# Sequence changes in a nanobody modeled against a SnoaL-like protein

The target was a SnoaL-like domain-containing protein from Cyclobacterium.

Target sequence: METKQQVFLKRLNEAFANSELEFILDAVTDDIQWTIVGDRVISGKEPFAKSLREMASPQPMKLEIRHMVTHGREAVVEGSMISPEGKNYSFCDIYSFNGFKDPKIKAMKSYVFEI

Starting nanobody, numbered sequentially along the chain: QVQLQESGGGLVQAGGSLRLSCAASGSISSIRRAGWYRQAPGKEREFVAGINSISWTYYADSVKGRFTISRDNAKNTVYLQMNSLKPEDTAVYYCAVRDTPTDGTLLKEEESYNYWGQGTQVTVSS

A model of the two together, with the target as the first chain:
Amino acid sequence: METKQQVFLKRLNEAFANSELEFILDAVTDDIQWTIVGDRVISGKEPFAKSLREMASPQPMKLEIRHMVTHGREAVVEGSMISPEGKNYSFCDIYSFNGFKDPKIKAMKSYVFEI
Amino acid sequence: QVQLQESGGGLVQAGGSLRLSCAASGSISSIRRAGWYRQAPGKEREFVAGINSISWTYYADSVKGRFTISRDNAKNTVYLQMNSLKPEDTAVYYCAVRDTPTDGTLLKEEESYNYWGQGTQVTVSS
């Protein structure tokens, strides 16, 4: 049985794969920090929204979540995605939440590699 | 300190293909982002394609499905494969790169790039 946090993270990663931007934006704090390791550091909700809109695709990515680990206010999700163009990515995302009641993501760190 | 040299431009008939190359040299640590822009006579320079450090790509709608950006990090070289060329693709094509992480600027934004090439002419005849 999955925890409430695991259910939320599964739903969030599905939203990323399907470019459900309103869901993603509602899931983060105003001071969200998103580090895409090696590429960019995004601080704040407006720059976060701009990056999401650039990354959005009208066709969904194929998502596979392999591992989810949750502990306190932190979580890790590991898996793969296949783009509409057939590119295969492996990812590992580290999440930090702002609290336990109605939690929002305060920070994300993404390790993404094309395989 | 970084020099970009474009090559591969020229004259081609409509429906044809060209492959542009952009070699980066000098004091460059790595290509973190690369982009191609183009400017037709009398028009503003416009974004064509971009690729980031994790090989995520973004294309202008006018070229999606016909153009492919790629890179070879071992050679510090960026490519633009242009297929099914149209007369509307006629322009000077500019390579742009960045060798440091950004603060959230988009691939299509010119501020995303620190270094720019001199441009190469692509002419597509009907």

All structures were computed rather than measured, so every effect on binding described here is a prediction.

## R32S

R32S was computed to be favorable. The CDR1 arginine had formed a hydrogen bond with the backbone of target G38, and serine preserved that bond with a much shorter side chain. Nearby, binder N52 gained a hydrogen bond to target D39, binder P101 came to rest against D39, and binder S53 shifted its packing from D39 to G38. The smaller residue may have let the loops settle more closely around this part of the target. The mutant became the template, the best design so far and the basis for subsequent changes.

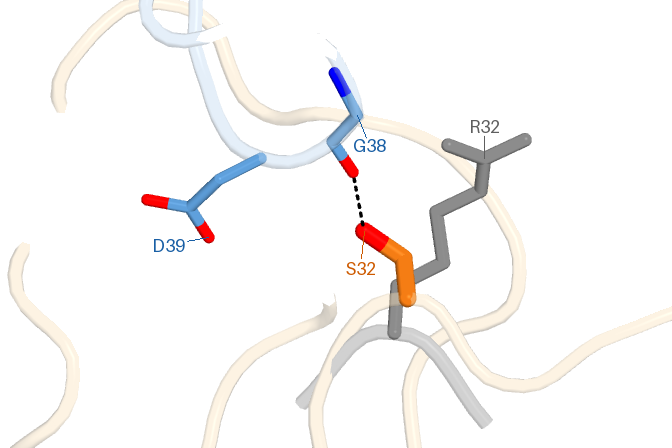
R32S near target G38 and D39, with the old side chain in gray, the new one in orange and target residues in blue. Each close-up shows one of several predicted models, with close polar atoms joined by dashes; the discussion ignores those that don't recur across predictions.

## R33Y/D103F/G104D

This triple mutant was predicted to be strongly deleterious. In the template, R33 of CDR1 formed a salt bridge with target D39 while lying close to the like-charged target R40. In CDR3, D103 only grazed target V41, and G104 lightly brushed target R40, V41, I42 and S51. The mutant could not be placed reliably on the target, so its new contacts were unknown. The effect could not be assigned to any one change, and none was kept.

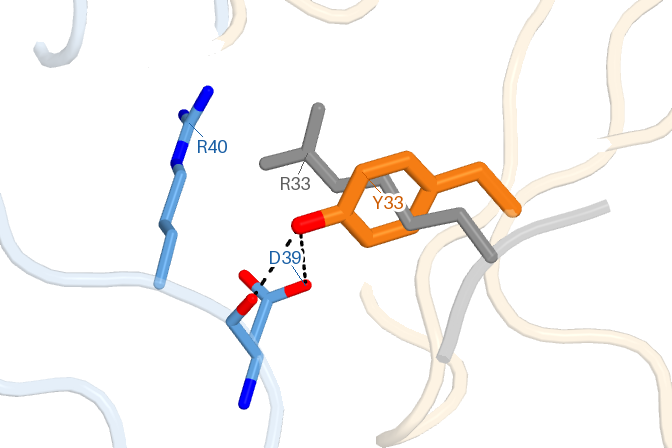
R33Y beside target D39 and R40.

## I54L

On its own, I54L was computed to be highly unfavorable. The CDR2 isoleucine had rested against target V112, and with leucine no dependable binding arrangement emerged. Both residues are hydrophobic and equal in size, differing in where the side chain branches. The original contact did not explain so large an effect, and the template retained I54.

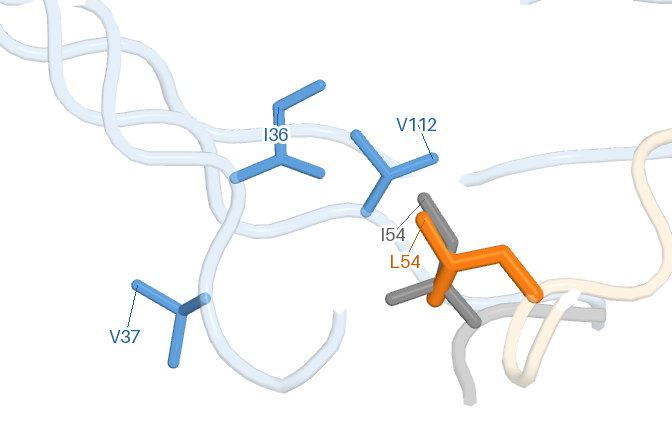
I54L with target I36, V37 and V112.

## G104D

The single change G104D was predicted to be very harmful. Binder G104 had skimmed target R40, V41, I42 and S51, whereas the mutant gave no trustworthy model of the complex. Aspartate adds bulk and charge and restricts the backbone more than glycine does, which CDR3 may have been unable to accommodate in this particular sequence context. The change was set aside.

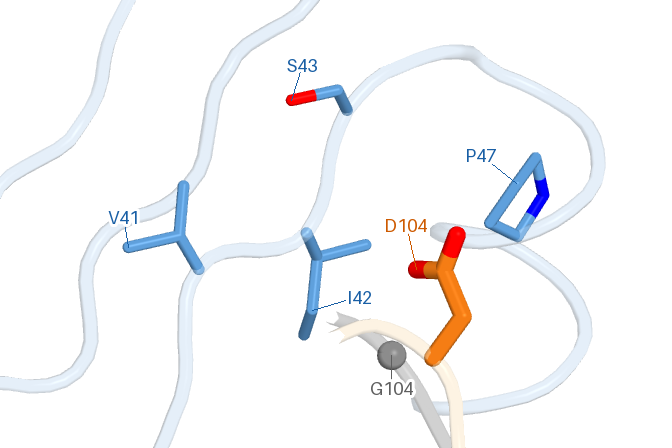
G104D with target V41, I42, S43 and P47.

## R33M/S53T/K108L

Together, these changes were computed to be strongly unfavorable. They affected all three CDRs: R33 had paired with target D39, S53 had lain against target G38 and hydrogen-bonded to its backbone, and K108 had made a backbone hydrogen bond to target E54. The mutant lost two positive charges and gained a methyl group at position 53, but its position on the target was too uncertain to show which mattered. The template was unchanged.

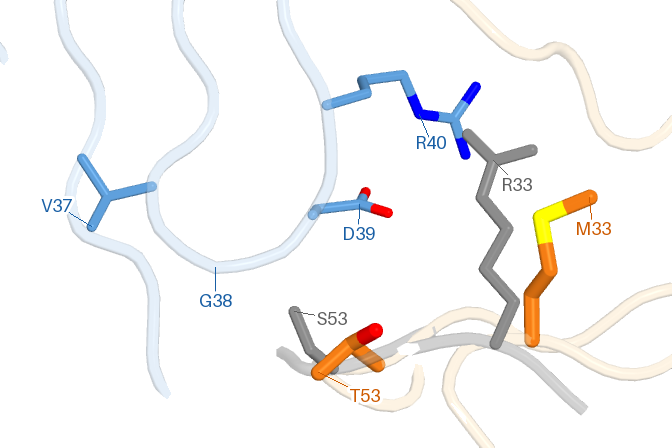
S53T and R33M near target V37, G38, D39 and R40.

## R33K

Although chemically conservative, R33K was predicted to be severely deleterious. Lysine kept the positive charge with which binder R33 had engaged target D39, yet no well-defined complex resulted. Charge alone therefore seemed insufficient, and the longer reach or flat guanidinium group of arginine may have been important. R33 remained in the template.

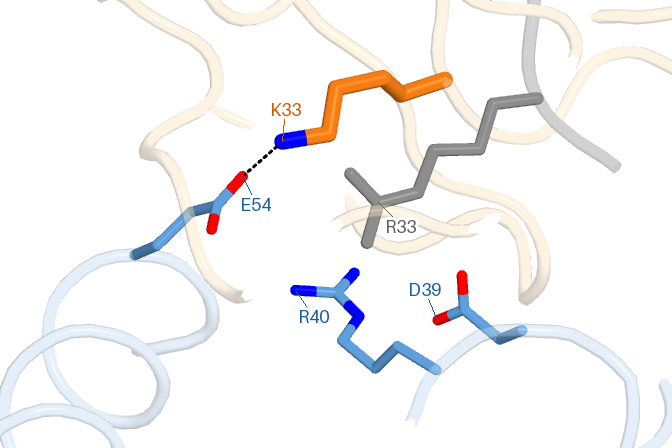
R33K with target D39, R40 and E54.

## N52D

A beneficial effect was predicted for N52D in CDR2. The asparagine had lain against target D39 and hydrogen-bonded to it. Aspartate kept the packing, lost the hydrogen bond and brought a like charge close to D39, but it also formed a salt bridge with target R40. Binder S53 meanwhile moved its packing from G38 back to D39 and gained hydrogen bonds to that residue. The new ion pair and the repositioned serine plausibly outweighed the repulsion between the aspartates. N52D joined R32S in the template.

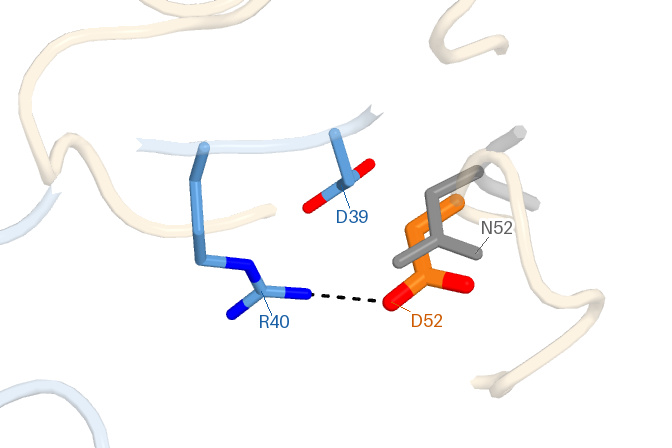
N52D beside target D39 and R40.

## D52P/T102D/L107I

This combination was predicted to be very harmful. Proline removed the carboxylate that had paired with target R40. In CDR3, T102 had made backbone-to-backbone hydrogen bonds with target D39 and V41, and L107 a backbone hydrogen bond to target E54. Such bonds require no particular side chain, but they do depend on loop shape, which any of these changes might have disturbed. No credible complex was available to separate their effects, and all were discarded.

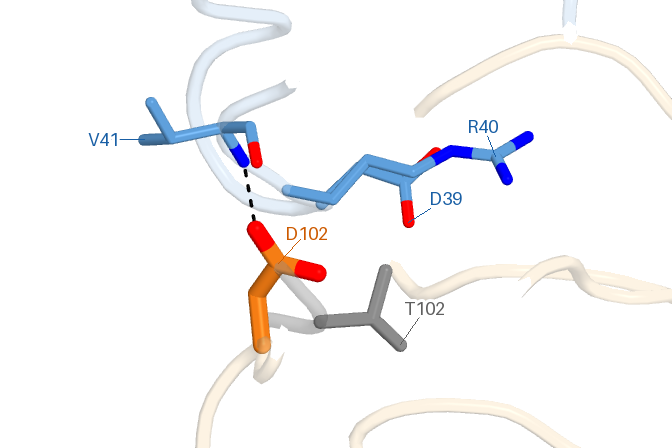
T102D with target D39, R40 and V41.

## S32L/I54F/L106K

The computed effect of S32L/I54F/L106K was highly unfavorable. Binder S32 had hydrogen-bonded to the backbone of target G38, I54 had nestled against target I36 and V112, and L106 of CDR3 had lain along target K50 and E54. Leucine cannot reproduce the polar interactions of a serine side chain, phenylalanine needs more room than isoleucine, and lysine could have brought a positive charge near K50. These remained possibilities only, because the mutant could not be positioned with any certainty. The template stayed as it was.

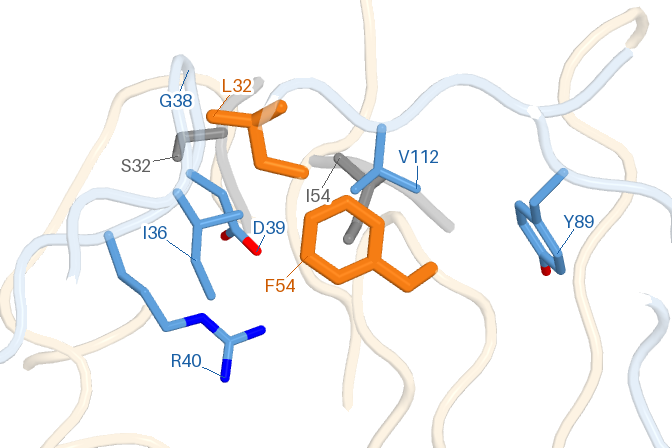
I54F and S32L among target I36, G38, D39, R40, Y89 and V112.

## I54L/T105G/K108S

This mutant was predicted to be helpful. Binder L54 kept the contact that isoleucine had made with target V112, lost the one with I36 and gained a backbone hydrogen bond to target Y89. In CDR3, T105 had made no persistent contact, while its replacement, glycine, lightly touched target R40. S108 preserved the backbone hydrogen bond of K108 to target E54 and added another through its side chain, a role well suited to a short hydroxyl donor.

The gain came despite the loss of the bond between binder S32 and target G38, and of the packing of binder D52 and S53 against target D39. Since I54L alone had been computed to be highly unfavorable, its effect appeared to depend on context, which now included D52 and the two CDR3 changes. No single change could be credited, and all three entered the template.

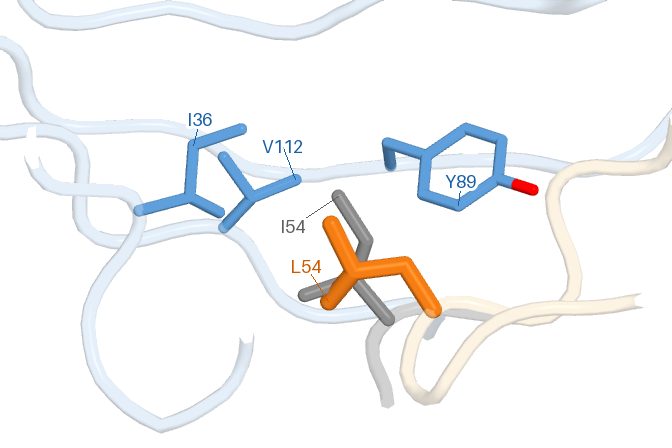
I54L with target I36, Y89 and V112.

## G104D/E109D/N114L

These three CDR3 changes were jointly computed to be favorable. None of the new residues made a lasting contact with the target. Binder E109 and N114 had made none in the template either, and G104D gave up a backbone-to-backbone hydrogen bond with target V41. The gains lay elsewhere: binder G105 formed backbone hydrogen bonds to target R40 and S51, and binder D52 came to lie against R40.

The pattern suggested an indirect effect on loop conformation. The glycine now at position 105 may have supplied flexibility that was missing when G104D was tried alone, although no mutant tested this directly. All three changes were carried forward.

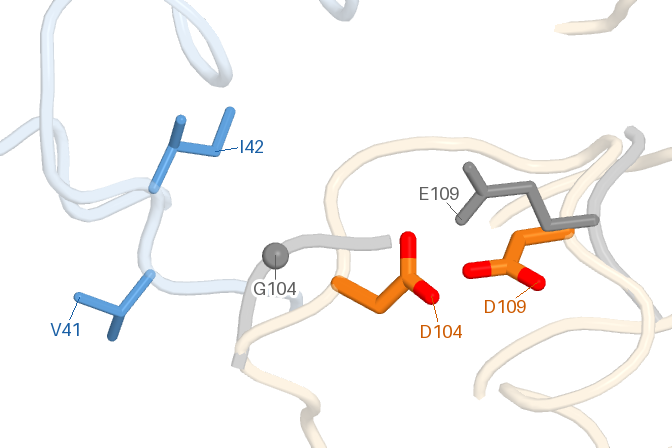
G104D and E109D, shown with target V41 and I42.

## L106Y

L106Y was predicted to be strongly deleterious. Binder L106 had rested against target K50 and E54, and tyrosine contacted the same helical residues, so the contacts did not account for the difference. A compact aliphatic group may simply have fitted the hydrocarbon portions of those side chains better than a rigid aromatic ring. Leucine was retained.

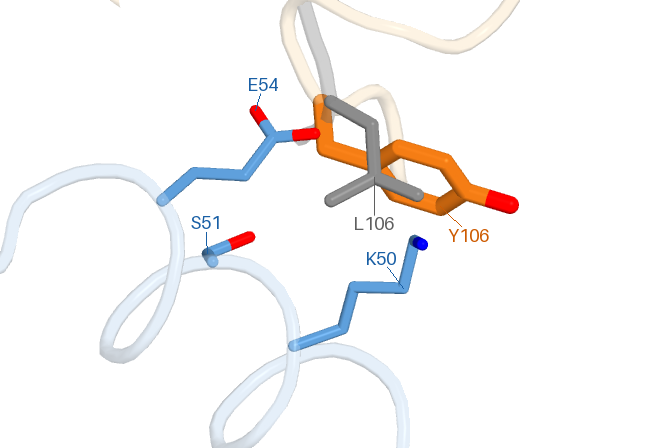
L106Y with target K50, S51 and E54.

## R33M

Tested alone, R33M was computed to be highly unfavorable. In this template, binder R33 no longer showed its salt bridge with target D39 and was notable only for lying near the like-charged target R40. Methionine would have removed that repulsion, yet the mutant had no reliable placement. The contacts did not explain the result, which hinted that arginine might also support the nanobody's own loop structure. R33 was kept.

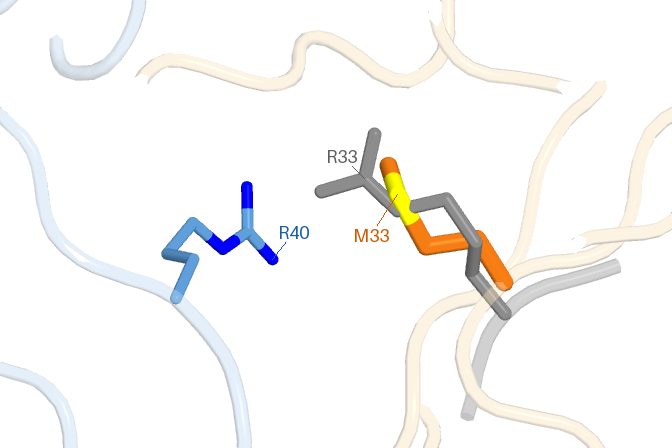
R33M near target R40.

## S55T

The predicted effect of S55T in CDR2 was essentially neutral. Serine had made only glancing contact with target K87 and Y89. Threonine formed a backbone hydrogen bond to K87 and further hydrogen bonds to target K87, Y89 and E114. These brought no clear advantage, perhaps because such polar groups can bond equally well with water. The template retained S55.

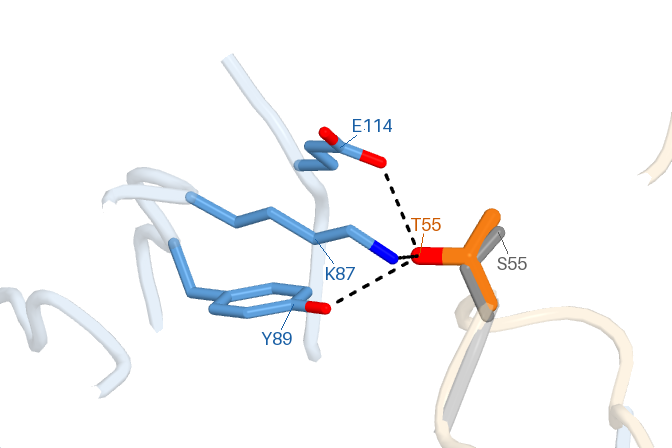
S55T with target K87, Y89 and E114.

## L107Y

L107Y was predicted to be very harmful. Binder L107 had hydrogen-bonded to target E54 through its backbone, which tyrosine could in principle also have done, but the mutant yielded no convincing complex. The larger ring may have displaced this stretch of CDR3, although the contacts could not establish that. The change was not adopted.

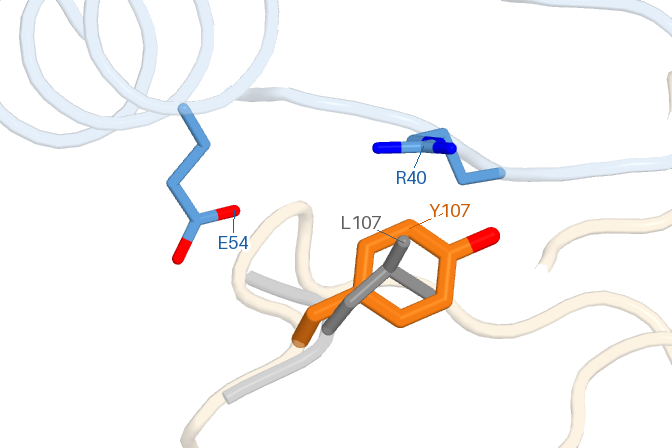
L107Y near target R40 and E54.

## The resulting design and the preferences of the target

The best design overall carried R32S/N52D/I54L/G104D/T105G/K108S/E109D/N114L. It was computed to be far more favorable than the starting nanobody, and its interface was modeled with confidence.

Final sequence: QVQLQESGGGLVQAGGSLRLSCAASGSISSISRAGWYRQAPGKEREFVAGIDSLSWTYYADSVKGRFTISRDNAKNTVYLQMNSLKPEDTAVYYCAVRDTPTDDGLLSDEESYLYWGQGTQVTVSS

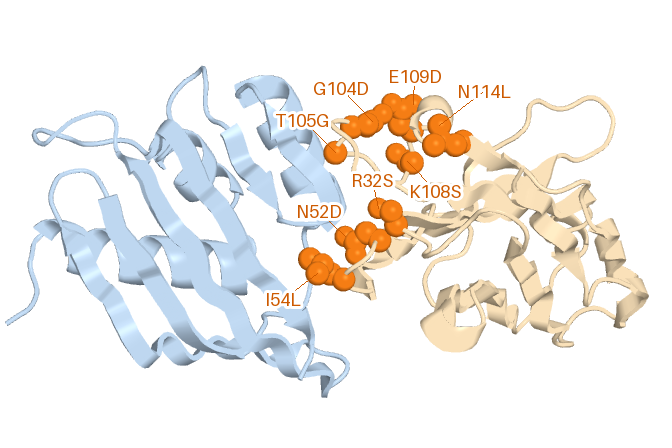
The whole final complex, with the target in pale blue, the binder in pale orange and side chains that differ from the start as orange spheres.

The predictions favored a binder that engaged target G38 through V41 with both CDR2 and CDR3. An aspartate at binder position 52 paired with target R40, and a small hydroxyl residue at 53 bonded to target D39. Binder P101 lay against G38 and D39, while the backbones of T102 and G105 bonded to this segment, with G105 also reaching target S51. Serine was preferred to arginine at binder position 32.

Hydrophobic contact came from binder L54 against target V112 and binder W56 against target I36 and M55. On the target helix, E54 was a focal point, packed by binder Y58 and L106 and hydrogen-bonded by the L107 backbone and by S108. The predictions supported leucine at 106 and 107, and the best design had a short hydrogen-bond donor at 108.

The models argued against tyrosine at 106 or 107 and against replacing R33, even with lysine, while extra hydrogen bonds at 55 offered no evident benefit. I54L and G104D were favored only as parts of later combinations, so the predictions did not support introducing either in isolation.